# Mutating a nanobody against an archaeal SWIM-type domain

The target is a SWIM-type domain-containing protein from a Thermoprotei archaeon.

Target sequence: MEREACTTLSQISEDALRLALAKLRARFRGKSKAWLKRCAKRLKDVQRVDVDSWAVKGRPELGDRYPSYLVRVIDGRYRCSCHSPYRPYAAKRRRSVCSHVGSVVLYRLVKRLGGLGDA

Starting nanobody, numbered sequentially rather than by an antibody scheme: QVQLVESGGGLVQAGGSLRLSCAASGSISSDNIMGWYRQAPGKQRELVAAIFTSGNTLYADSVKGRFTISRDNAKNTVYLQMNSLKPGDTAVYYCNLFDILSPGFGDYWGQGTQVTVSS

Structure prediction before any mutation:
Amino acid sequence: MEREACTTLSQISEDALRLALAKLRARFRGKSKAWLKRCAKRLKDVQRVDVDSWAVKGRPELGDRYPSYLVRVIDGRYRCSCHSPYRPYAAKRRRSVCSHVGSVVLYRLVKRLGGLGDA
Amino acid sequence: QVQLVESGGGLVQAGGSLRLSCAASGSISSDNIMGWYRQAPGKQRELVAAIFTSGNTLYADSVKGRFTISRDNAKNTVYLQMNSLKPGDTAVYYCNLFDILSPGFGDYWGQGTQVTVSS
Repeated sequence: MEREACTTLSQISEDALRLALAKLRARFRGKSKAWLKRCAKRLKDVQRVDVDSWAVKGRPELGDRYPSYLVRVIDGRYRCSCHSPYRPYAAKRRRSVCSHVGSVVLYRLVKRLGGLGDA
Repeated sequence: QVQLVESGGGLVQAGGSLRLSCAASGSISSDNIMGWYRQAPGKQRELVAAIFTSGNTLYADSVKGRFTISRDNAKNTVYLQMNSLKPGDTAVYYCNLFDILSPGFGDYWGQGTQVTVSS
């Protein structure tokens, strides 16, 4: 199918994705619909690389400047390599959350709901 | 830390019914997904049904119309009513609680309860 956004989505029920997106929206209330769409588009680009780490393939059409991004959970918080040098707004609320982090959260929800191994 | 205790499994003839229960105890978050997964010998664990604290549900296609998931948030207990059982439903059924409140997520599993459906 030419409109497939990623192979992972073709393996996941539409209901599971819809519920996961609704939960993502509720968790990140300050984010736009466009941000949510970017998270969904990135879903196919997320790959777990360690117990607390995920790689997200960069996409120029989504505004990315690098070929890959690393998202990690450190001290109970998501951190993305796109903020690496200057930790801007470490004390800021969720509006600094990038769609790379959002895509990892979505990926983990979808993986658990789909029963596709470790989330 | 969360403990999950399943009950209600057993041997039943095809066409029969069983009701599984899973009680969660410990430090249970206000935002979680509880669900039932099953694993037959030589197969991967698969989703059967999941229910959010909001009451939203998700079912595997193979059990829709036959199984009903419900939960009692006050007791942190999830139920699976299994009707019209088939030999293909034979598996170990695991209760899962997926804590989605914290960024690191919590993923807790019960010990499993055997369901055997004889023809």

All structures here, and all verdicts on whether a mutation strengthens, weakens or preserves binding, are computed rather than measured.

1. How would a binder carrying N56D+F105L fare against its parent, the starting design? It likely binds better, and becomes the new parent. In CDR3, F105 rests on target R108 and L109, whereas L105 reaches target V51, D52 and V73 and takes over from binder G104 a backbone hydrogen bond to R108. Binder L101 also gains contact with target R27. In CDR2, position 56 touches target L19 before and after. The rearrangement suggests that leucine drives the gain, but neither mutation is tested alone.

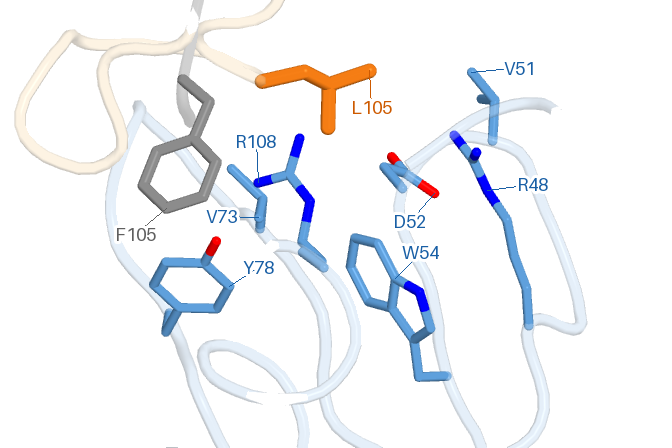
F105L near target V51, D52, V73 and R108, with the old side chain gray, the new one orange and target residues blue. Only one of the repeated predictions is pictured each time, with dashes for its possible hydrogen bonds; only those that persist from model to model count as bonds in the text.

2. Is it fair to claim that L101V+D107E binds better than the parent? No, it is predicted to bind far worse. In the parent's CDR3, L101 leans on target R27 and D107 forms a salt bridge with target R112. Valine shortens one side chain, while glutamate lengthens the other and keeps its charge. The candidate cannot be placed reliably on the target, so no new contacts show which mutation is responsible.

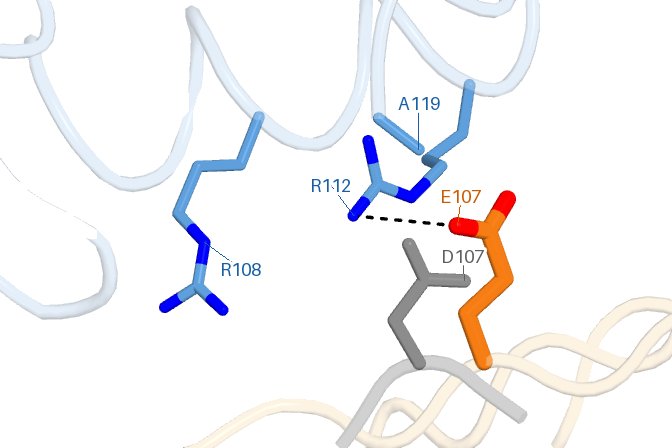
D107E with target R108, R112 and A119.

3. What is the expected effect of D31V+D107H? Binding is expected to fall sharply. D31 in CDR1 packs against target K23 and pairs with its charge, while binder D107 pairs with target R112. Neither replacement is acidic, and no dependable bound structure emerges. Losing charge complementarity with these basic residues is a plausible cause, though the mutations cannot be separated.

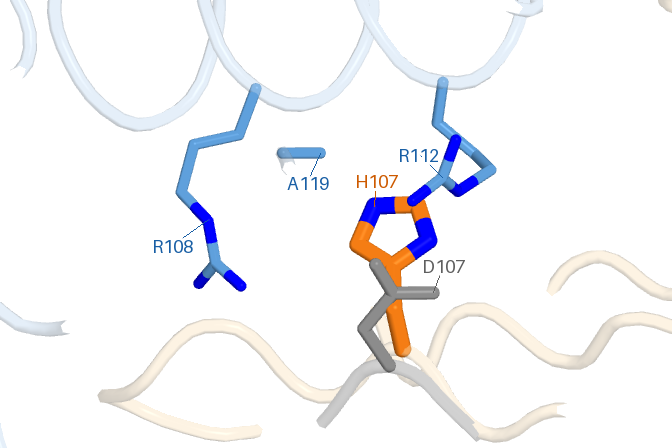
D107H overlaid on the parent's pose, beside target R108, R112 and A119.

4. Is L58N a gain, a loss or neutral for binding? It is a predicted loss. L58 in CDR2 lies across target D15, A16, L19 and L113, a mostly nonpolar helical surface. Asparagine offers only a hydrogen bond to the L113 backbone, and binder Y37 loses contact with target G115. The polar bond apparently does not repay the lost hydrophobic packing.

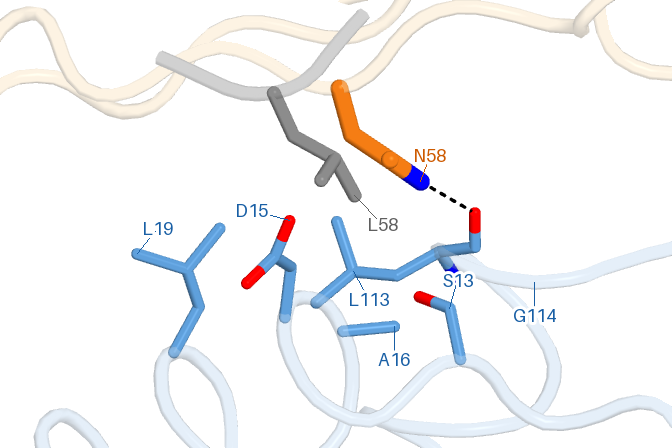
L58N among target D15, A16, L19 and L113.

5. Does N96W+L101H gain or lose affinity? It loses a great deal of predicted affinity. In CDR3, W96 presses on target R112, which N96 only grazes, and H101 adds a hydrogen bond to its contact with target R27. The binder shifts, gaining a salt bridge from K64 to target D15 and backbone hydrogen bonds from I100 to target Y78 and R108. However, binder Y37 loses packing on target R112 and G115, and binder F98 leaves target A119. The bulky tryptophan may displace a better arrangement around R112, but histidine could contribute too.

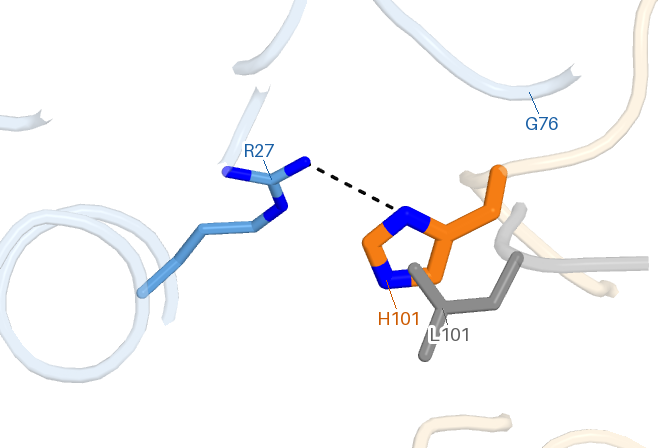
L101H near target R27 and G76, with the parent overlaid on the candidate's pose.

6. Is binding worse or better with N32Q+D107Q? It is predicted to be much worse, and the binder finds no convincing position on the target. N32 in CDR1 has no stable target contact to lose, while glutamine at 107 cannot form the salt bridge with target R112. That makes D107Q the likelier cause, although N32Q could disturb its own loop.

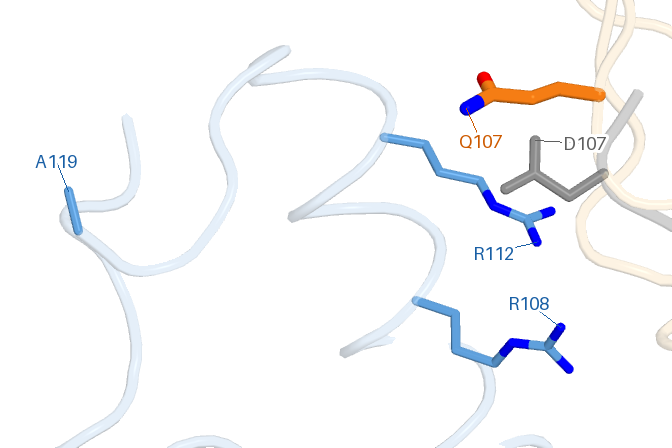
D107Q with target R108, R112 and A119.

7. How would the binder fare with L58W? It would likely bind far worse than the parent. Leucine's fit against target D15, A16, L19 and L113 gives way to an uncertain placement of the whole binder. Tryptophan is also hydrophobic, so its large, rigid ring is the probable difficulty.

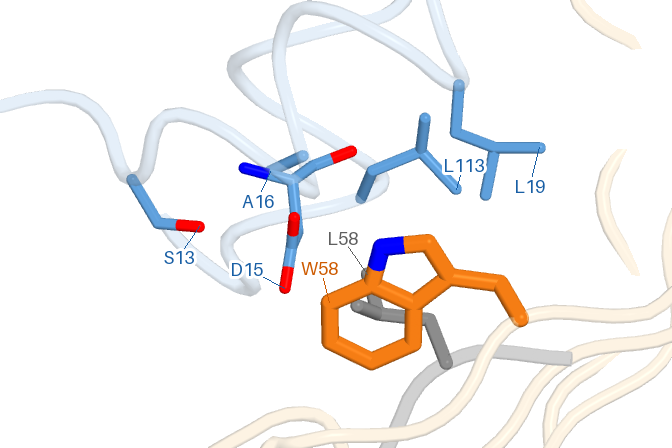
L58W among target D15, A16, L19 and L113.

8. Would you agree that I100W improves on the parent? Yes, it is modelled to bind better and is carried forward. I100 in CDR3 touches only target R27, whereas W100 spreads over K23, R27, V105 and L109. A broad ring suits this mix of nonpolar residues and long basic side chains, which likely explains the gain. Nearby, target K23 trades its salt bridge with binder D31 for contacts with binder S54 and D56, and D56 leaves target L19. On target L109, binder F52 replaces F98.

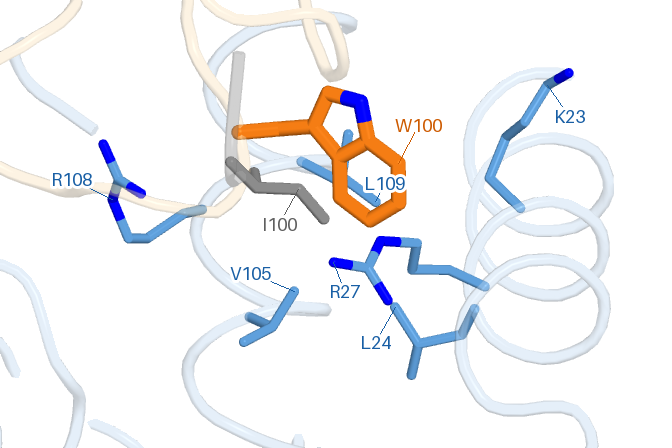
I100W among target K23, R27, V105 and L109.

9. What should we expect from F98Y? Expect weaker binding than in the parent, which now contains W100. F98 in CDR3 packs against target R108, R112 and A119. Tyrosine retains R112 and hydrogen-bonds to target D118 but gives up the rest, and binder Y37 leaves target G115. Binder L47 and D56 pick up target L113 and L19, respectively. Accommodating the hydroxyl seems to cost more useful packing than is gained.

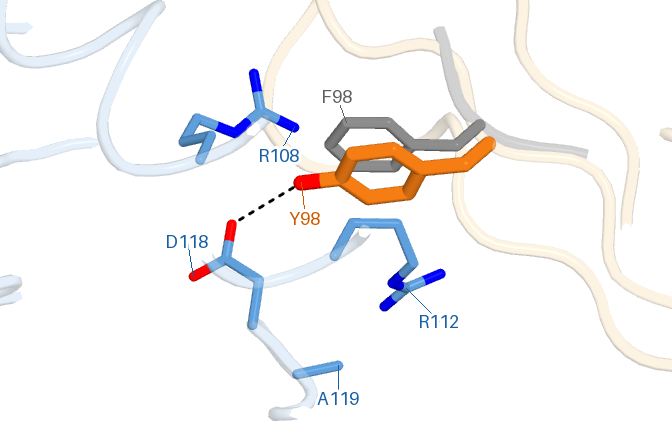
F98Y with target R108, R112, D118 and A119.

10. Should L58W+G104P be labelled gain, loss or neutral? The prediction is a loss. W58 keeps leucine's contact with target L113 but not with D15 or A16, and binder K64 loses its salt bridge to D15. Binder Y37 loses target G115 and its hydrogen bond to the target R112 backbone, although Y37 and binder N96 make new ones to R112. Position 104 in CDR3 has no lasting contact either way. Tryptophan again appears to fit poorly, but with a different parent from candidate 7, the milder outcome cannot be credited to proline.

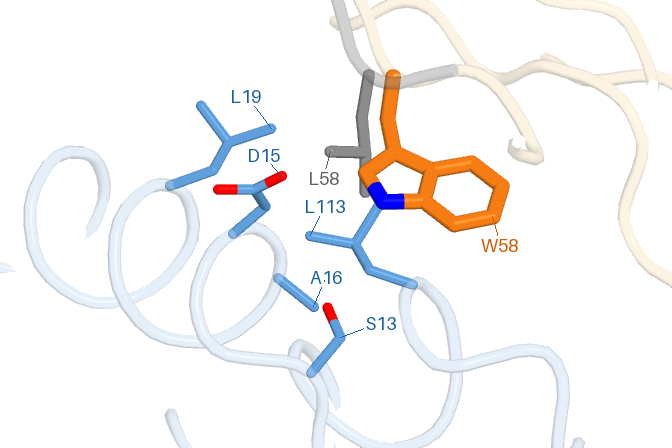
L58W beside target D15, A16, L19 and L113.

11. Does affinity rise or fall with N96Y? Computed affinity falls steeply. Tyrosine packs on and hydrogen-bonds to target R112, which asparagine scarcely reaches. Binder L47, D56 and F98 also gain contacts, while binder L101 loses target F28. These changes do not explain so large a drop. Together with candidate 5, the result suggests that a large aromatic residue is unwelcome at 96.

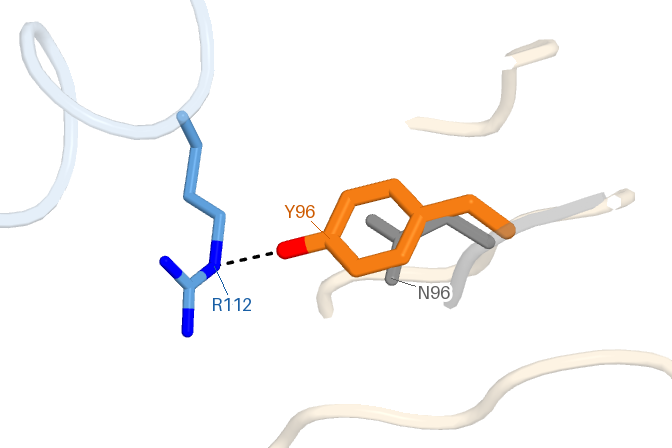
N96Y beside target R112.

12. Would I33D+F52I make binding worse or better? Far worse, by prediction, with no trustworthy bound arrangement. I33 in CDR1 brushes target L109 and L113, and F52 in CDR2 covers those leucines along with target L19 and K23. Aspartate brings a charge to this hydrophobic patch, and isoleucine removes the ring that spans it. Either could account for the result.

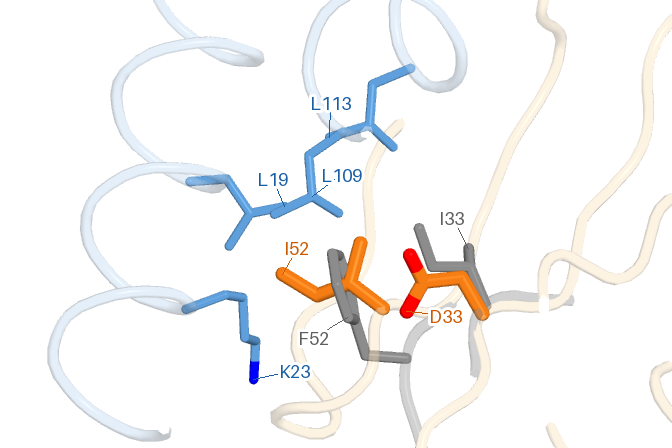
I33D+F52I overlaid on the parent's pose, near target L19, K23, L109 and L113.

13. How would D56W+D107L compare with the parent? It would likely bind much more weakly, and its position on the target is unresolved. Binder D56 now forms a salt bridge with target K23, as binder D107 does with target R112. Hydrophobic replacements forfeit these pairings, which probably outweighs any relief of the repulsion between D107 and nearby target D118. Their separate costs are unknown.

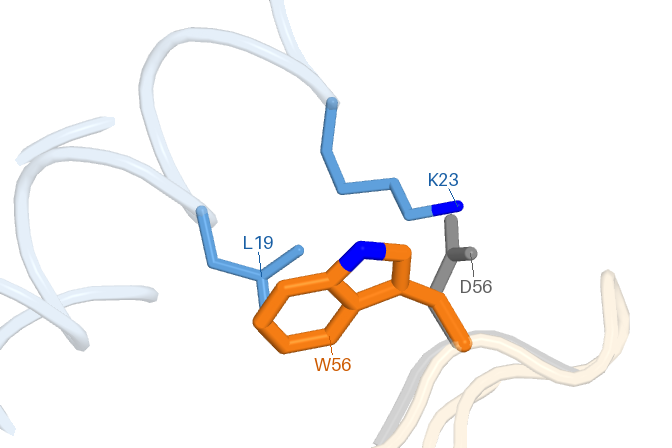
D56W overlaid on the parent's pose, beside target L19 and K23.

14. Does the claim that S54D+G104L is a better binder hold? It does in the prediction, and this candidate becomes the parent. In CDR2, serine's hydrogen bond to target K23 becomes an aspartate salt bridge. L104, like glycine, makes no persistent target contact, but its neighbours gain packing: binder P103 on target R77, and binder L105 on target Y78 and R108. Charge pairing, a more restricted CDR3 backbone or both may be responsible.

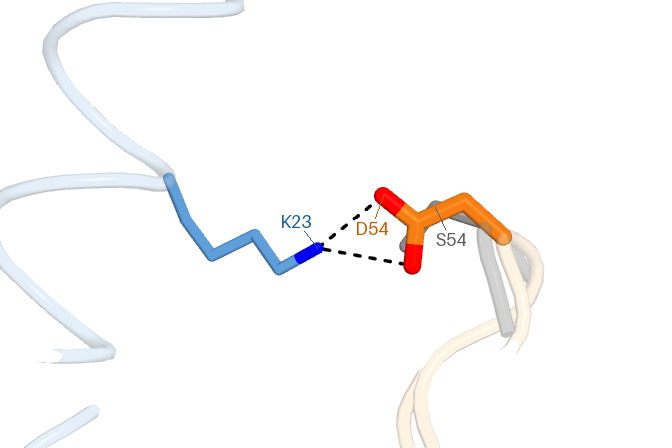
S54D beside target K23.

15. What effect is L105D expected to have? It is expected to diminish binding. Binder L105 nestles among target D52, W54, V73, Y78 and R108. Aspartate holds none of these contacts, and binder P103 loses target R77. Despite the nearby arginine, this site appears to favor a nonpolar side chain, and target D52 may repel another acid.

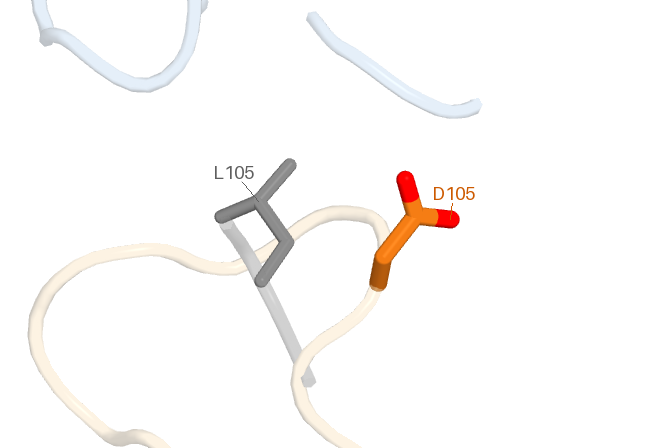
L105D with the parent overlaid on the candidate's pose, and no target residue close enough to draw.

16. Does F98W+L101G count as a gain, a loss or neutral? It counts as a large predicted loss. W98 keeps phenylalanine's contacts with target R108 and R112 and adds L109, while binder L47 gains target L113. Glycine, however, replaces leucine's packing on target R27, F28 and V105 with just a backbone hydrogen bond to R27. Binder D99 and W100 lose their backbone bonds to target R108, and binder L105 leaves target W54. CDR3 appears less well seated, whether from added bulk, the missing leucine or both.

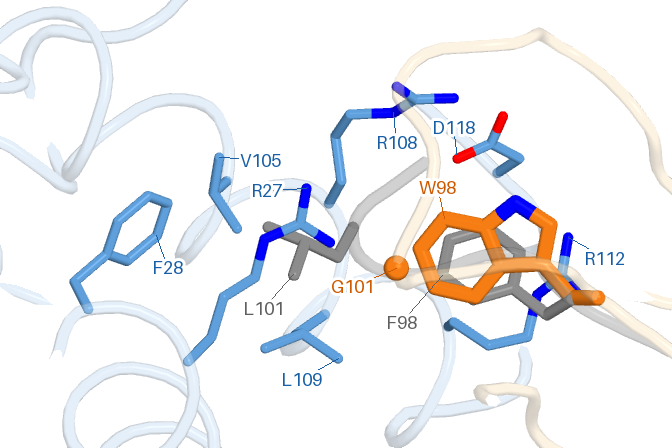
F98W+L101G with target R27, F28, V105, R108, L109 and R112.

17. Does F98L gain or lose affinity for the target? It is predicted to lose heavily. Leucine keeps phenylalanine's contact with target R112 but not R108. Binder D99 loses its backbone bond to R108, and binder L101 and L105 lose target V105 and W54, respectively. New contacts from binder L47 and N96 do not appear to compensate. With tyrosine also faring worse, the inference is that phenylalanine's particular shape helps seat the loop.

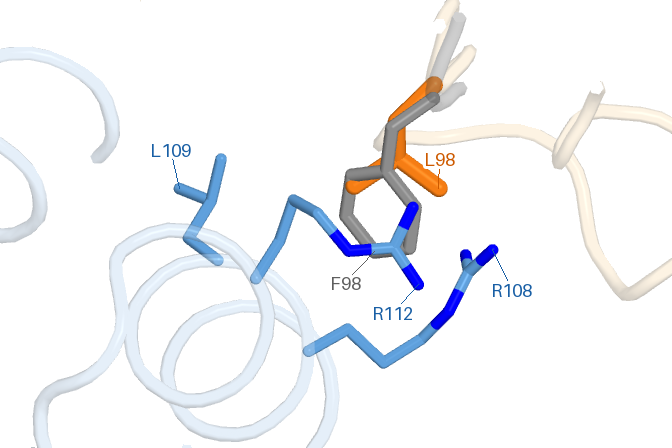
F98L with target R108, L109 and R112.

The best design is candidate 14, which carries S54D+N56D+I100W+G104L+F105L. It is predicted to bind far better than the starting nanobody, and its interface is modelled with confidence.

Final sequence: QVQLVESGGGLVQAGGSLRLSCAASGSISSDNIMGWYRQAPGKQRELVAAIFTDGDTLYADSVKGRFTISRDNAKNTVYLQMNSLKPGDTAVYYCNLFDWLSPLLGDYWGQGTQVTVSS

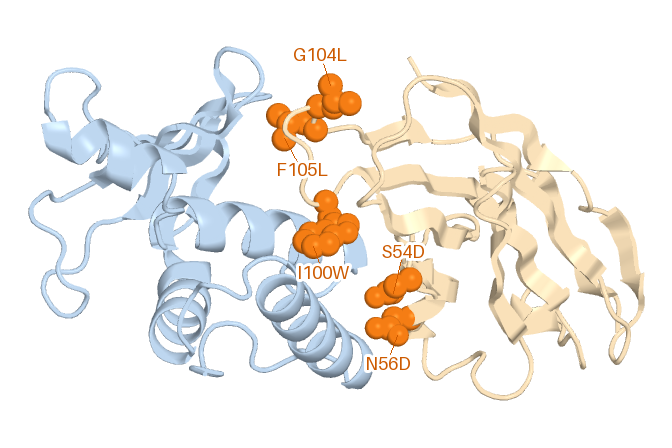
The final complex, with the target pale blue, the binder pale orange and side chains that differ from the start as orange spheres.

The predictions favor a binder that combines closely fitted hydrophobic side chains with acids facing the target's basic residues. In CDR3, they favor phenylalanine at 98 against target R108 and R112, tryptophan at 100 across target K23, R27, V105 and L109, and leucine at 105 beside target W54, V73 and Y78. Binder L101 and P103 extend this packing, and the backbone at 99 and 100 hydrogen-bonds to target R108. In CDR2, F52 and L58 cover the helical surface around target A16, L19, L109 and L113.

The favored design pairs binder D54 and D56 with target K23, D31 with target R27, D107 with target R112, and K64 with target D15. Every candidate that replaces D107 fares far worse, even with glutamate, though each also carries another mutation.

The predictions disfavor asparagine or tryptophan at binder position 58, large aromatics at 96, tyrosine or leucine at 98, and an acid at 105. An added hydrogen bond is not enough to favor a mutation, particularly when it displaces existing packing.